# Designing a minibinder against a CBS domain protein

The target is a CBS domain-containing protein from Bacillota.

Target sequence: MTEHVISINEDEPVIAAARLMKQHNIGSLPVRDGKNRLKGIVTDRDIVLRCVAGNINPQEVKIGEVMSRSLITASPFEDTEKVAERMGMSQIRRLPVTEDGILVGIVALGDIAKKDEFKMEASEALSEISANFRRR

Starting binder sequence: HEEMEELEEELEENRRDLKESEEVHEILQKKYAASGDPDIGIIIELTERLIRKLKVIIEEEEEELEELQQ

This is the structural model for those sequences.
Amino acid sequence: MTEHVISINEDEPVIAAARLMKQHNIGSLPVRDGKNRLKGIVTDRDIVLRCVAGNINPQEVKIGEVMSRSLITASPFEDTEKVAERMGMSQIRRLPVTEDGILVGIVALGDIAKKDEFKMEASEALSEISANFRRR
Amino acid sequence: HEEMEELEEELEENRRDLKESEEVHEILQKKYAASGDPDIGIIIELTERLIRKLKVIIEEEEEELEELQQ
Repeated sequence: MTEHVISINEDEPVIAAARLMKQHNIGSLPVRDGKNRLKGIVTDRDIVLRCVAGNINPQEVKIGEVMSRSLITASPFEDTEKVAERMGMSQIRRLPVTEDGILVGIVALGDIAKKDEFKMEASEALSEISANFRRR
Repeated sequence: HEEMEELEEELEENRRDLKESEEVHEILQKKYAASGDPDIGIIIELTERLIRKLKVIIEEEEEELEELQQ
């Protein structure tokens, strides 16, 4: 689990999300409010298909207007095996971690696959999931 | 629960997204040519990256689907 989370506020313009995605070579960002509560996920797909297809200025449109509000998350106390299964089923490579709605981290599927404690139980399943996971 | 059915749905969605992304790319190129706005340039780069990712994903899903149909 990554504790230093690159995230963005829902009131920032869409172009700010695009810059972070380019800078960090990532396709998704957790979106939070001013109290660090997770509000959604914005993806490169959201920016391209929701903002630009709508003929909307990326400097004027706020991230909250284009983000996905349907949240798939993990708990910091949750069994890592269950988290990996959820990521595979949802085709998600990076999953926000919340505690009482507060964004506290992000888990990447590759980081789970490297953990020794899940090597036997998950290695074949995670290898298959990782091969198919390139869609995101 | 059928892996094939779920994979076919994902493939159809990704093909639709690829087509829309290519249309958006053309629109952005025209806007960039008209304005020279560097922020549009950033979105163009993001769109091109998304198109490349979708093409790879689609190719892999097509191969996986072919294997399941054998």

All structures and binding outcomes here are computed predictions, and none has been tested experimentally.

## The binder's second helix and target Ala18

Carrying L46Y, I57E and E61Y, the binder is predicted to bind worse than the starting design, which remains the baseline. Binder Leu46, on the second helix, rests against target Ala18, Met21, Asp44 and Ile47. Tyrosine keeps only Asp44 from that set and hydrogen-bonds to the backbone of target Lys22, while the binder shifts. The ring may be too bulky, though I57E also gives up contact with target Arg134.

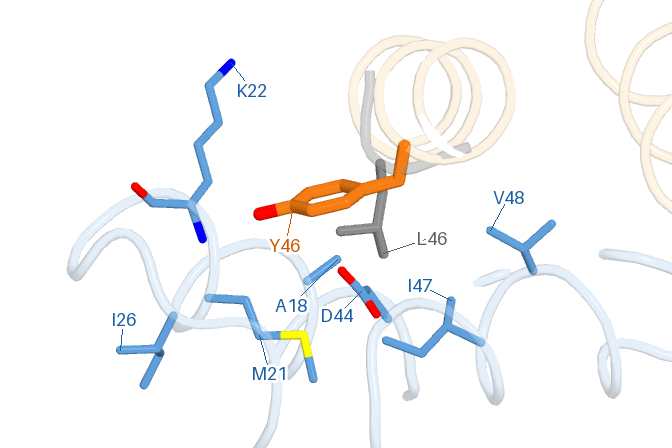
L46Y near target Ala18, Met21, Lys22 and Asp44, with the old side chain in gray, the new one in orange and target residues in blue. These views use one predicted model apiece and draw its polar contacts as dashes; the text counts only contacts that most of the models share.

With E13R, I43L and E60Q, the binder likely ranks above the baseline, and all three mutations carry forward. Binder Leu43 keeps isoleucine's contact with target Ile15 and trades target Pro58 for Val52, so its different branching may suit this nonpolar patch. Binder Arg13 has no stable partner and Gln60 only grazes target Arg134, but no mutation is tested alone.

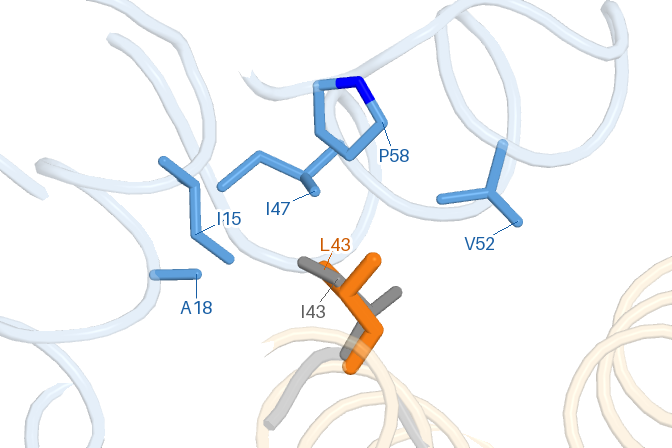
I43L among target Ile15, Val52 and Pro58.

The predicted effect of I42Y, K53Y and I57H is to reduce binding, so the baseline stays. Binder Tyr42 loses isoleucine's contact with target Ala18. Binder Tyr53 lies against target Asn132 and, being uncharged, cannot replace lysine's salt bridge to target Asp44. The binder also moves, which makes the cause hard to place.

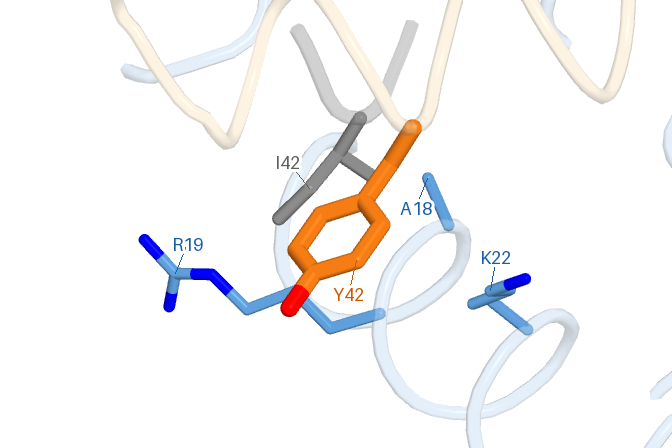
I42Y beside target Ala18, Arg19 and Lys22.

Grafting H1S, L46V and E61D onto the baseline improves its modeled grip, making this the new baseline. Binder Val46 touches target Ala18 and Asp44, where leucine touched Ala18 and Met21. Nearby, binder Leu50 gains target Asp44, and binder Arg49 moves its backbone hydrogen bond from target Ile26 to Asn25. The smaller valine may let its neighbors settle closer, although the other two mutations could contribute without touching the target.

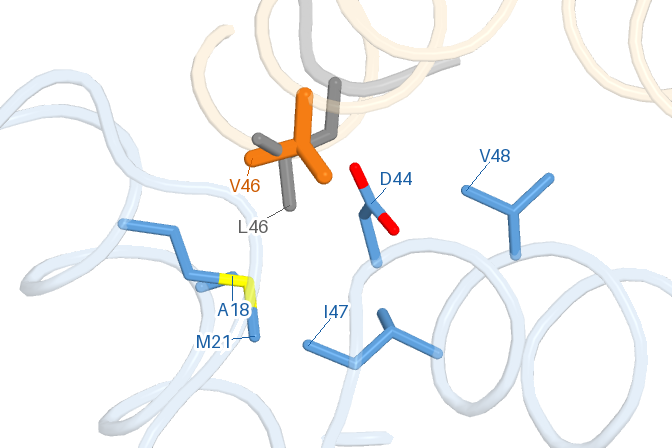
L46V with target Ala18, Met21 and Asp44.

## Polar contacts at target Arg19, Lys22 and Asn25

Next come E10R, D39H and E45T, with no real difference in predicted binding, and they are not kept. Binder His39 replaces aspartate's salt bridge to target Arg19 with a hydrogen bond, while still meeting target Ile15 and Gln59. Binder Thr45 leans on target Lys22 as glutamate did, and binder position 10 still only brushes target Gln91. A negative charge at position 39 seems optional.

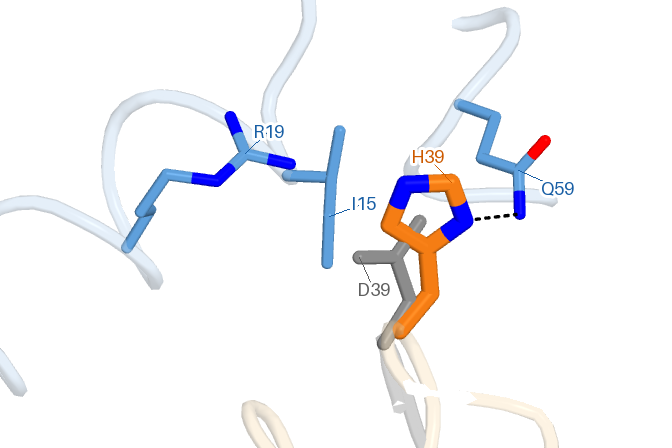
D39H among target Ile15, Arg19 and Gln59.

Relative to the baseline, E10F, I42T and E64R seem to leave modeled complex formation unaffected, and the variant is set aside. Binder Thr42, branched near the backbone like isoleucine, preserves the contacts with target Ala18, Arg19 and Lys22. On the first helix, binder Phe10 settles against target Gln91, but binder Arg13 comes close to the like-charged target Arg45.

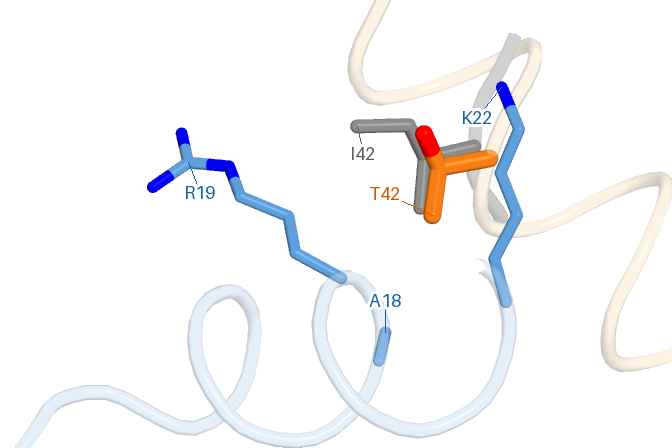
I42T beside target Ala18, Arg19 and Lys22.

Carrying R49M, K53G and E63A, the binder is expected to bind like the baseline, which stays in place. Binder Arg49 and Lys53 both give up salt bridges to target Asp44, and the hydrogen bonding to target Asn25 disappears, leaving binder Met49 against target Ile26. These polar links may be worth little because charged groups must shed water to form them.

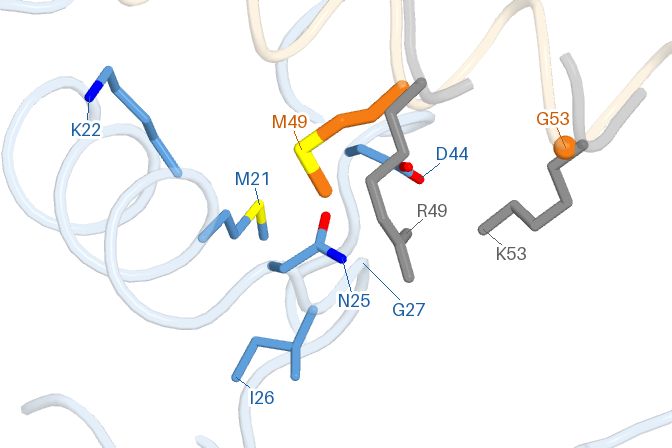
R49M and K53G near target Asn25, Ile26 and Asp44.

With E2P, E10F and I42T, the binder likely ranks alongside the baseline, and nothing carries forward. Binder Thr42 again covers the same target residues as isoleucine, and binder Pro2 makes no lasting contact. This time binder Phe10 lies against target Arg134 and Arg135, suggesting that the ring has more than one possible resting place.

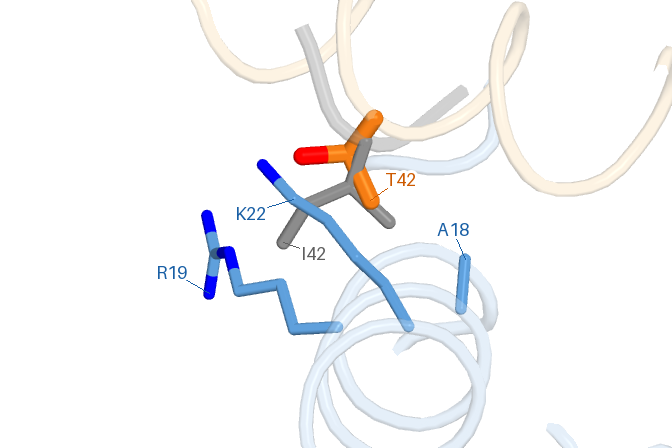
I42T in this variant, with target Ala18, Arg19 and Lys22.

## Around target Asp44 and Arg45

The D39L, E45D and L50F variant does essentially nothing to predicted binding and is not kept. Binder Phe50 retains leucine's contacts with target Asp44, Arg45 and Val48 and adds target Leu49, so a larger nonpolar group appears to fit. Binder Leu39 loses the salt bridge to target Arg19, while binder Asp45 forms one with target Lys22. These changes may offset each other.

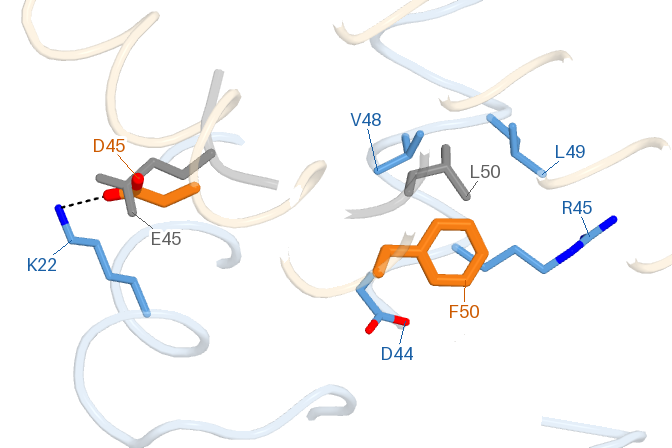
L50F and E45D with target Lys22, Asp44, Arg45, Val48 and Leu49.

Grafting L28V, V46F and L50Q onto the baseline greatly loosens its predicted grip, and the variant is dropped. The shorter binder Val28 no longer reaches target Val52, and binder Leu43 loses that residue too. Polar Gln50 on the binder lets go of target Asp44 and Val48. Binder Phe46 adds target Met21 but may wedge the surfaces apart. Lost nonpolar contact is a plausible cause, with the blame undivided.

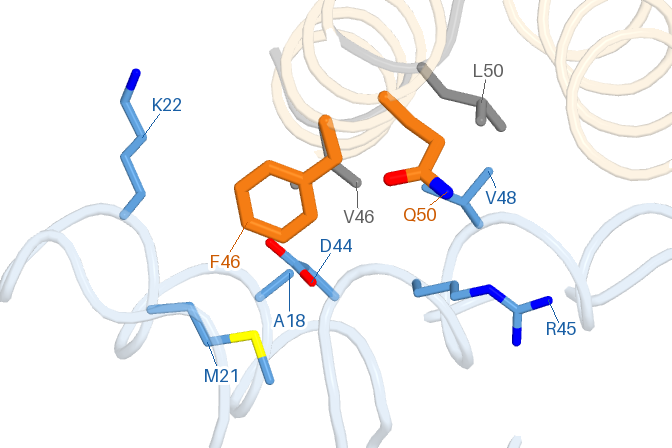
V46F and L50Q near target Ala18, Met21, Asp44, Arg45 and Val48.

For D39N, I42T and R49M, the computed result is about the same binding, so the baseline holds. Binder Asn39 hydrogen-bonds to target Arg19, binder Thr42 keeps target Ala18 and Arg19, and binder Met49 rests on target Asn25 without arginine's polar links. Once more, the salt bridges from binder positions 39 and 49 look dispensable.

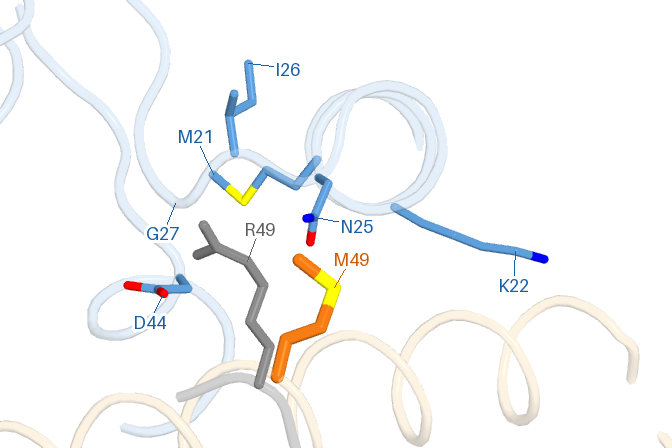
R49M beside target Asn25, Ile26 and Asp44.

## Near target Gln91 and Lys22

Relative to the baseline, E6R, E10F and E64R are predicted to favor complex formation, and all three join the baseline. Binder Phe10 lies against target Gln91, which also gains a hydrogen bond from binder Asp61. Binder Arg6 and Arg64 skim target Met89 and Ala131, respectively. E10F and E64R brought no gain alongside I42T, so the difference lies in adding Arg6, keeping Ile42, or both.

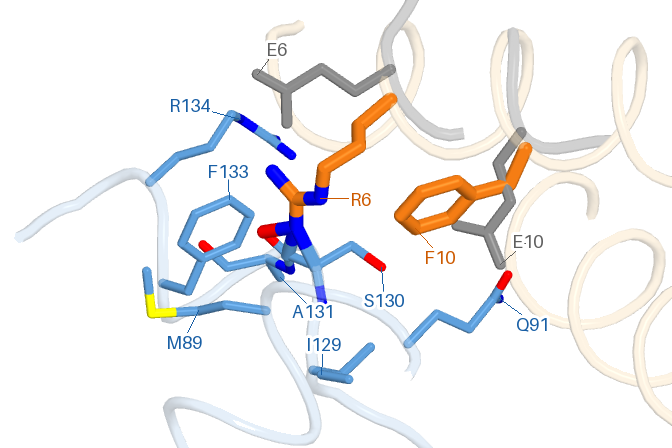
E10F and E6R near target Met89, Gln91 and Ala131, with the old binder laid onto the new pose.

Carrying E3G, I42M and L50M, the binder is predicted to bind worse, and the baseline stays. Both methionines touch the same target residues as their predecessors, so the contacts do not explain the loss. Flexible methionine may cost more to hold still than a branched side chain, and glycine may weaken the binder's first helix.

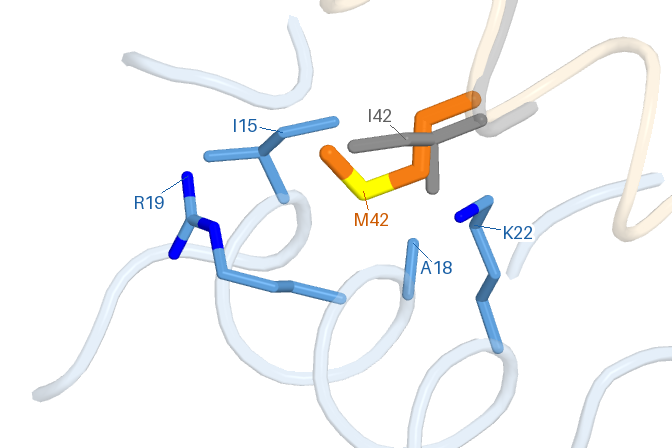
I42M with target Ile15, Ala18, Arg19 and Lys22.

With E45S, R49M and V56A, the binder likely ranks level with the baseline, which is retained. Binder Ser45 still touches target Lys22 without glutamate's salt bridge, and binder Met49 again sits against target Asn25. Binder position 56 has no steady partner either way. Simple contact appears to be enough at positions 45 and 49.

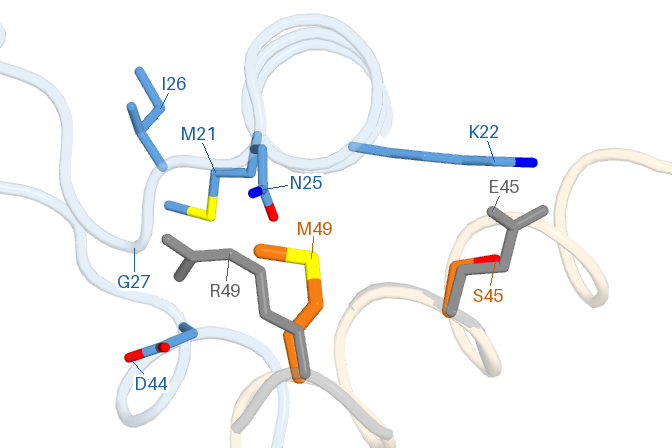
R49M and E45S near target Lys22, Asn25 and Asp44.

## The target helix from Asp44 to Val52

The predicted effect of D17Y, L43A and V46E is to reduce binding sharply, and they are discarded. The binder cannot be placed reliably, so only the old contacts offer clues. Binder Asp17 made a salt bridge with target Arg45, and binder Leu43 covered target Ile15, Val52 and Pro58, a patch alanine is probably too small to fill. Glutamate at binder position 46 would also put negative charge beside target Asp44.

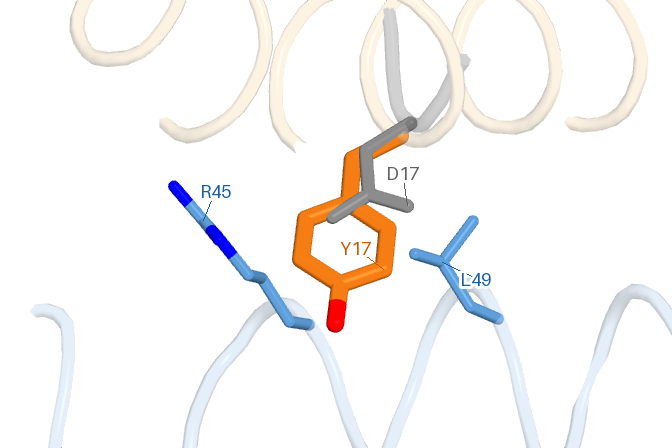
D17Y near target Arg45 and Leu49, with the variant laid onto the earlier design's pose.

Grafting S1D, M4E and T47H onto the baseline severely weakens its modeled grip, and the variant is dropped. Binder His47 touches target Val48 just as threonine did, and binder positions 1 and 4 make no steady contact, so the contacts leave the loss unexplained. Histidine may be too large here, or the added acidic residues may act indirectly.

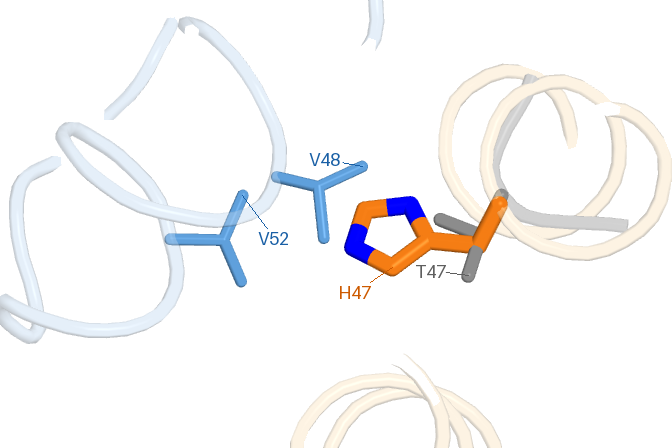
T47H beside target Val48 and Val52.

For E3P, R6H and L50R, the computed consequence is a loss in binding, and none is kept. Binder Arg50 forms a salt bridge with target Asp44, but it leaves target Val48 and sits close to the positive target Arg45. The binder shifts, and its Asn14 loses a hydrogen bond to that arginine. Charge seems a poor substitute for leucine's nonpolar contact, though proline could also disturb the first helix.

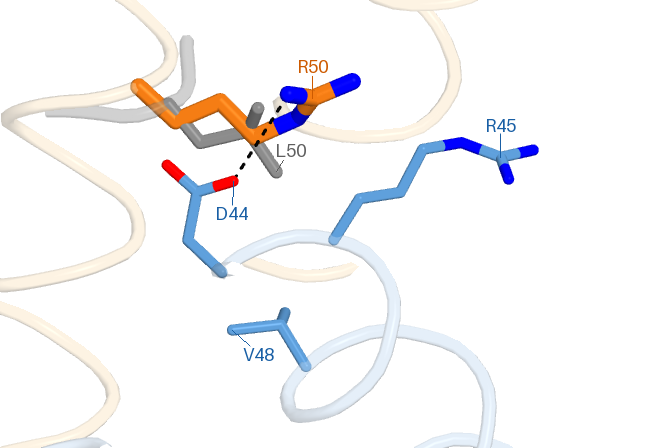
L50R among target Asp44, Arg45 and Val48.

Relative to the baseline, S1I, L43N and E45S are predicted to disfavor complex formation and are set aside. Where binder Leu43 sat firmly against target Ile15, Val52 and Pro58, polar asparagine makes only glancing contact. That is the likeliest cause, since binder Ile1 has no stable partner and E45S appeared earlier in a neutral variant.

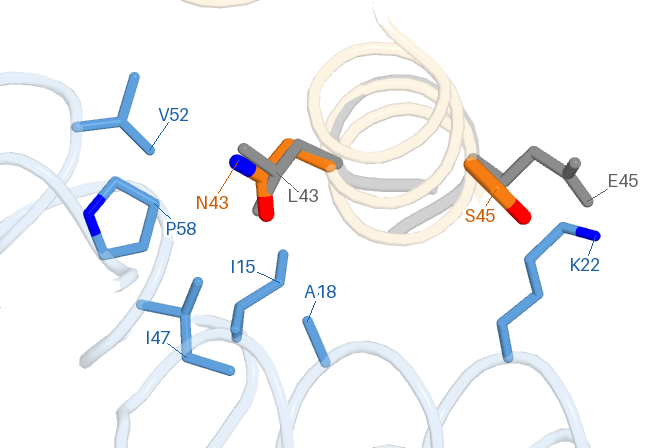
L43N and E45S with target Ile15, Lys22, Val52 and Pro58.

## The whole interface

The best design combines E13R, I43L and E60Q with H1S, L46V and E61D, followed by E6R, E10F and E64R. It is predicted to bind far better than the start, and its interface is modeled with confidence.

Final binder sequence: SEEMERLEEFLERNRRDLKESEEVHEILQKKYAASGDPDIGILIEVTERLIRKLKVIIEQDEERLEELQQ

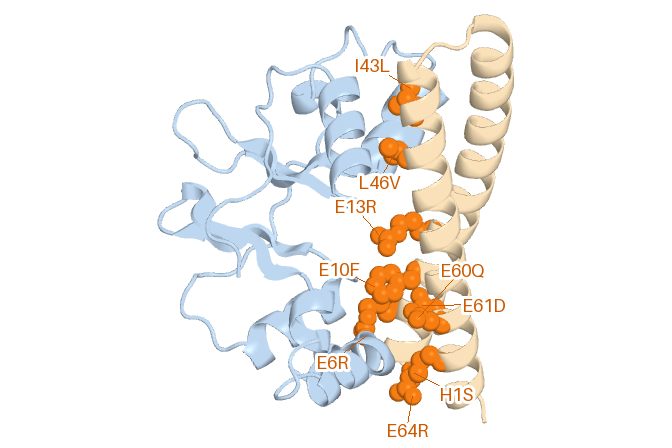
The final complex, with the target in pale blue, the binder in pale orange and side chains that differ from the start as orange spheres.

The predictions favor a closely fitted, mostly nonpolar center, though mutations came in groups and each preference is an inference. On the binder, that means leucine at 43 against target Ile15, Val52 and Pro58, compact valine at 46 against target Ala18, and small threonine at 47 against target Val48. Position 50 suits leucine or phenylalanine, and 42 suits isoleucine or threonine.

The binder's first helix completes this surface with Val24 and Leu28 on target Val52, while binder Asn14 and Asp17 hold target Arg45. Binder Phe10 and Asp61 extend the interface to target Gln91. Binder positions 39, 45, 49 and 53 are more forgiving, and can lose their salt bridges with little predicted cost.

The predictions argue against rings or negative charge at binder position 46, tiny or polar residues at 43, histidine at 47, tyrosine or methionine at 42, and glutamine, arginine or methionine at 50. Overall, they favor well-sized nonpolar side chains in the center over extra charge pairs around it.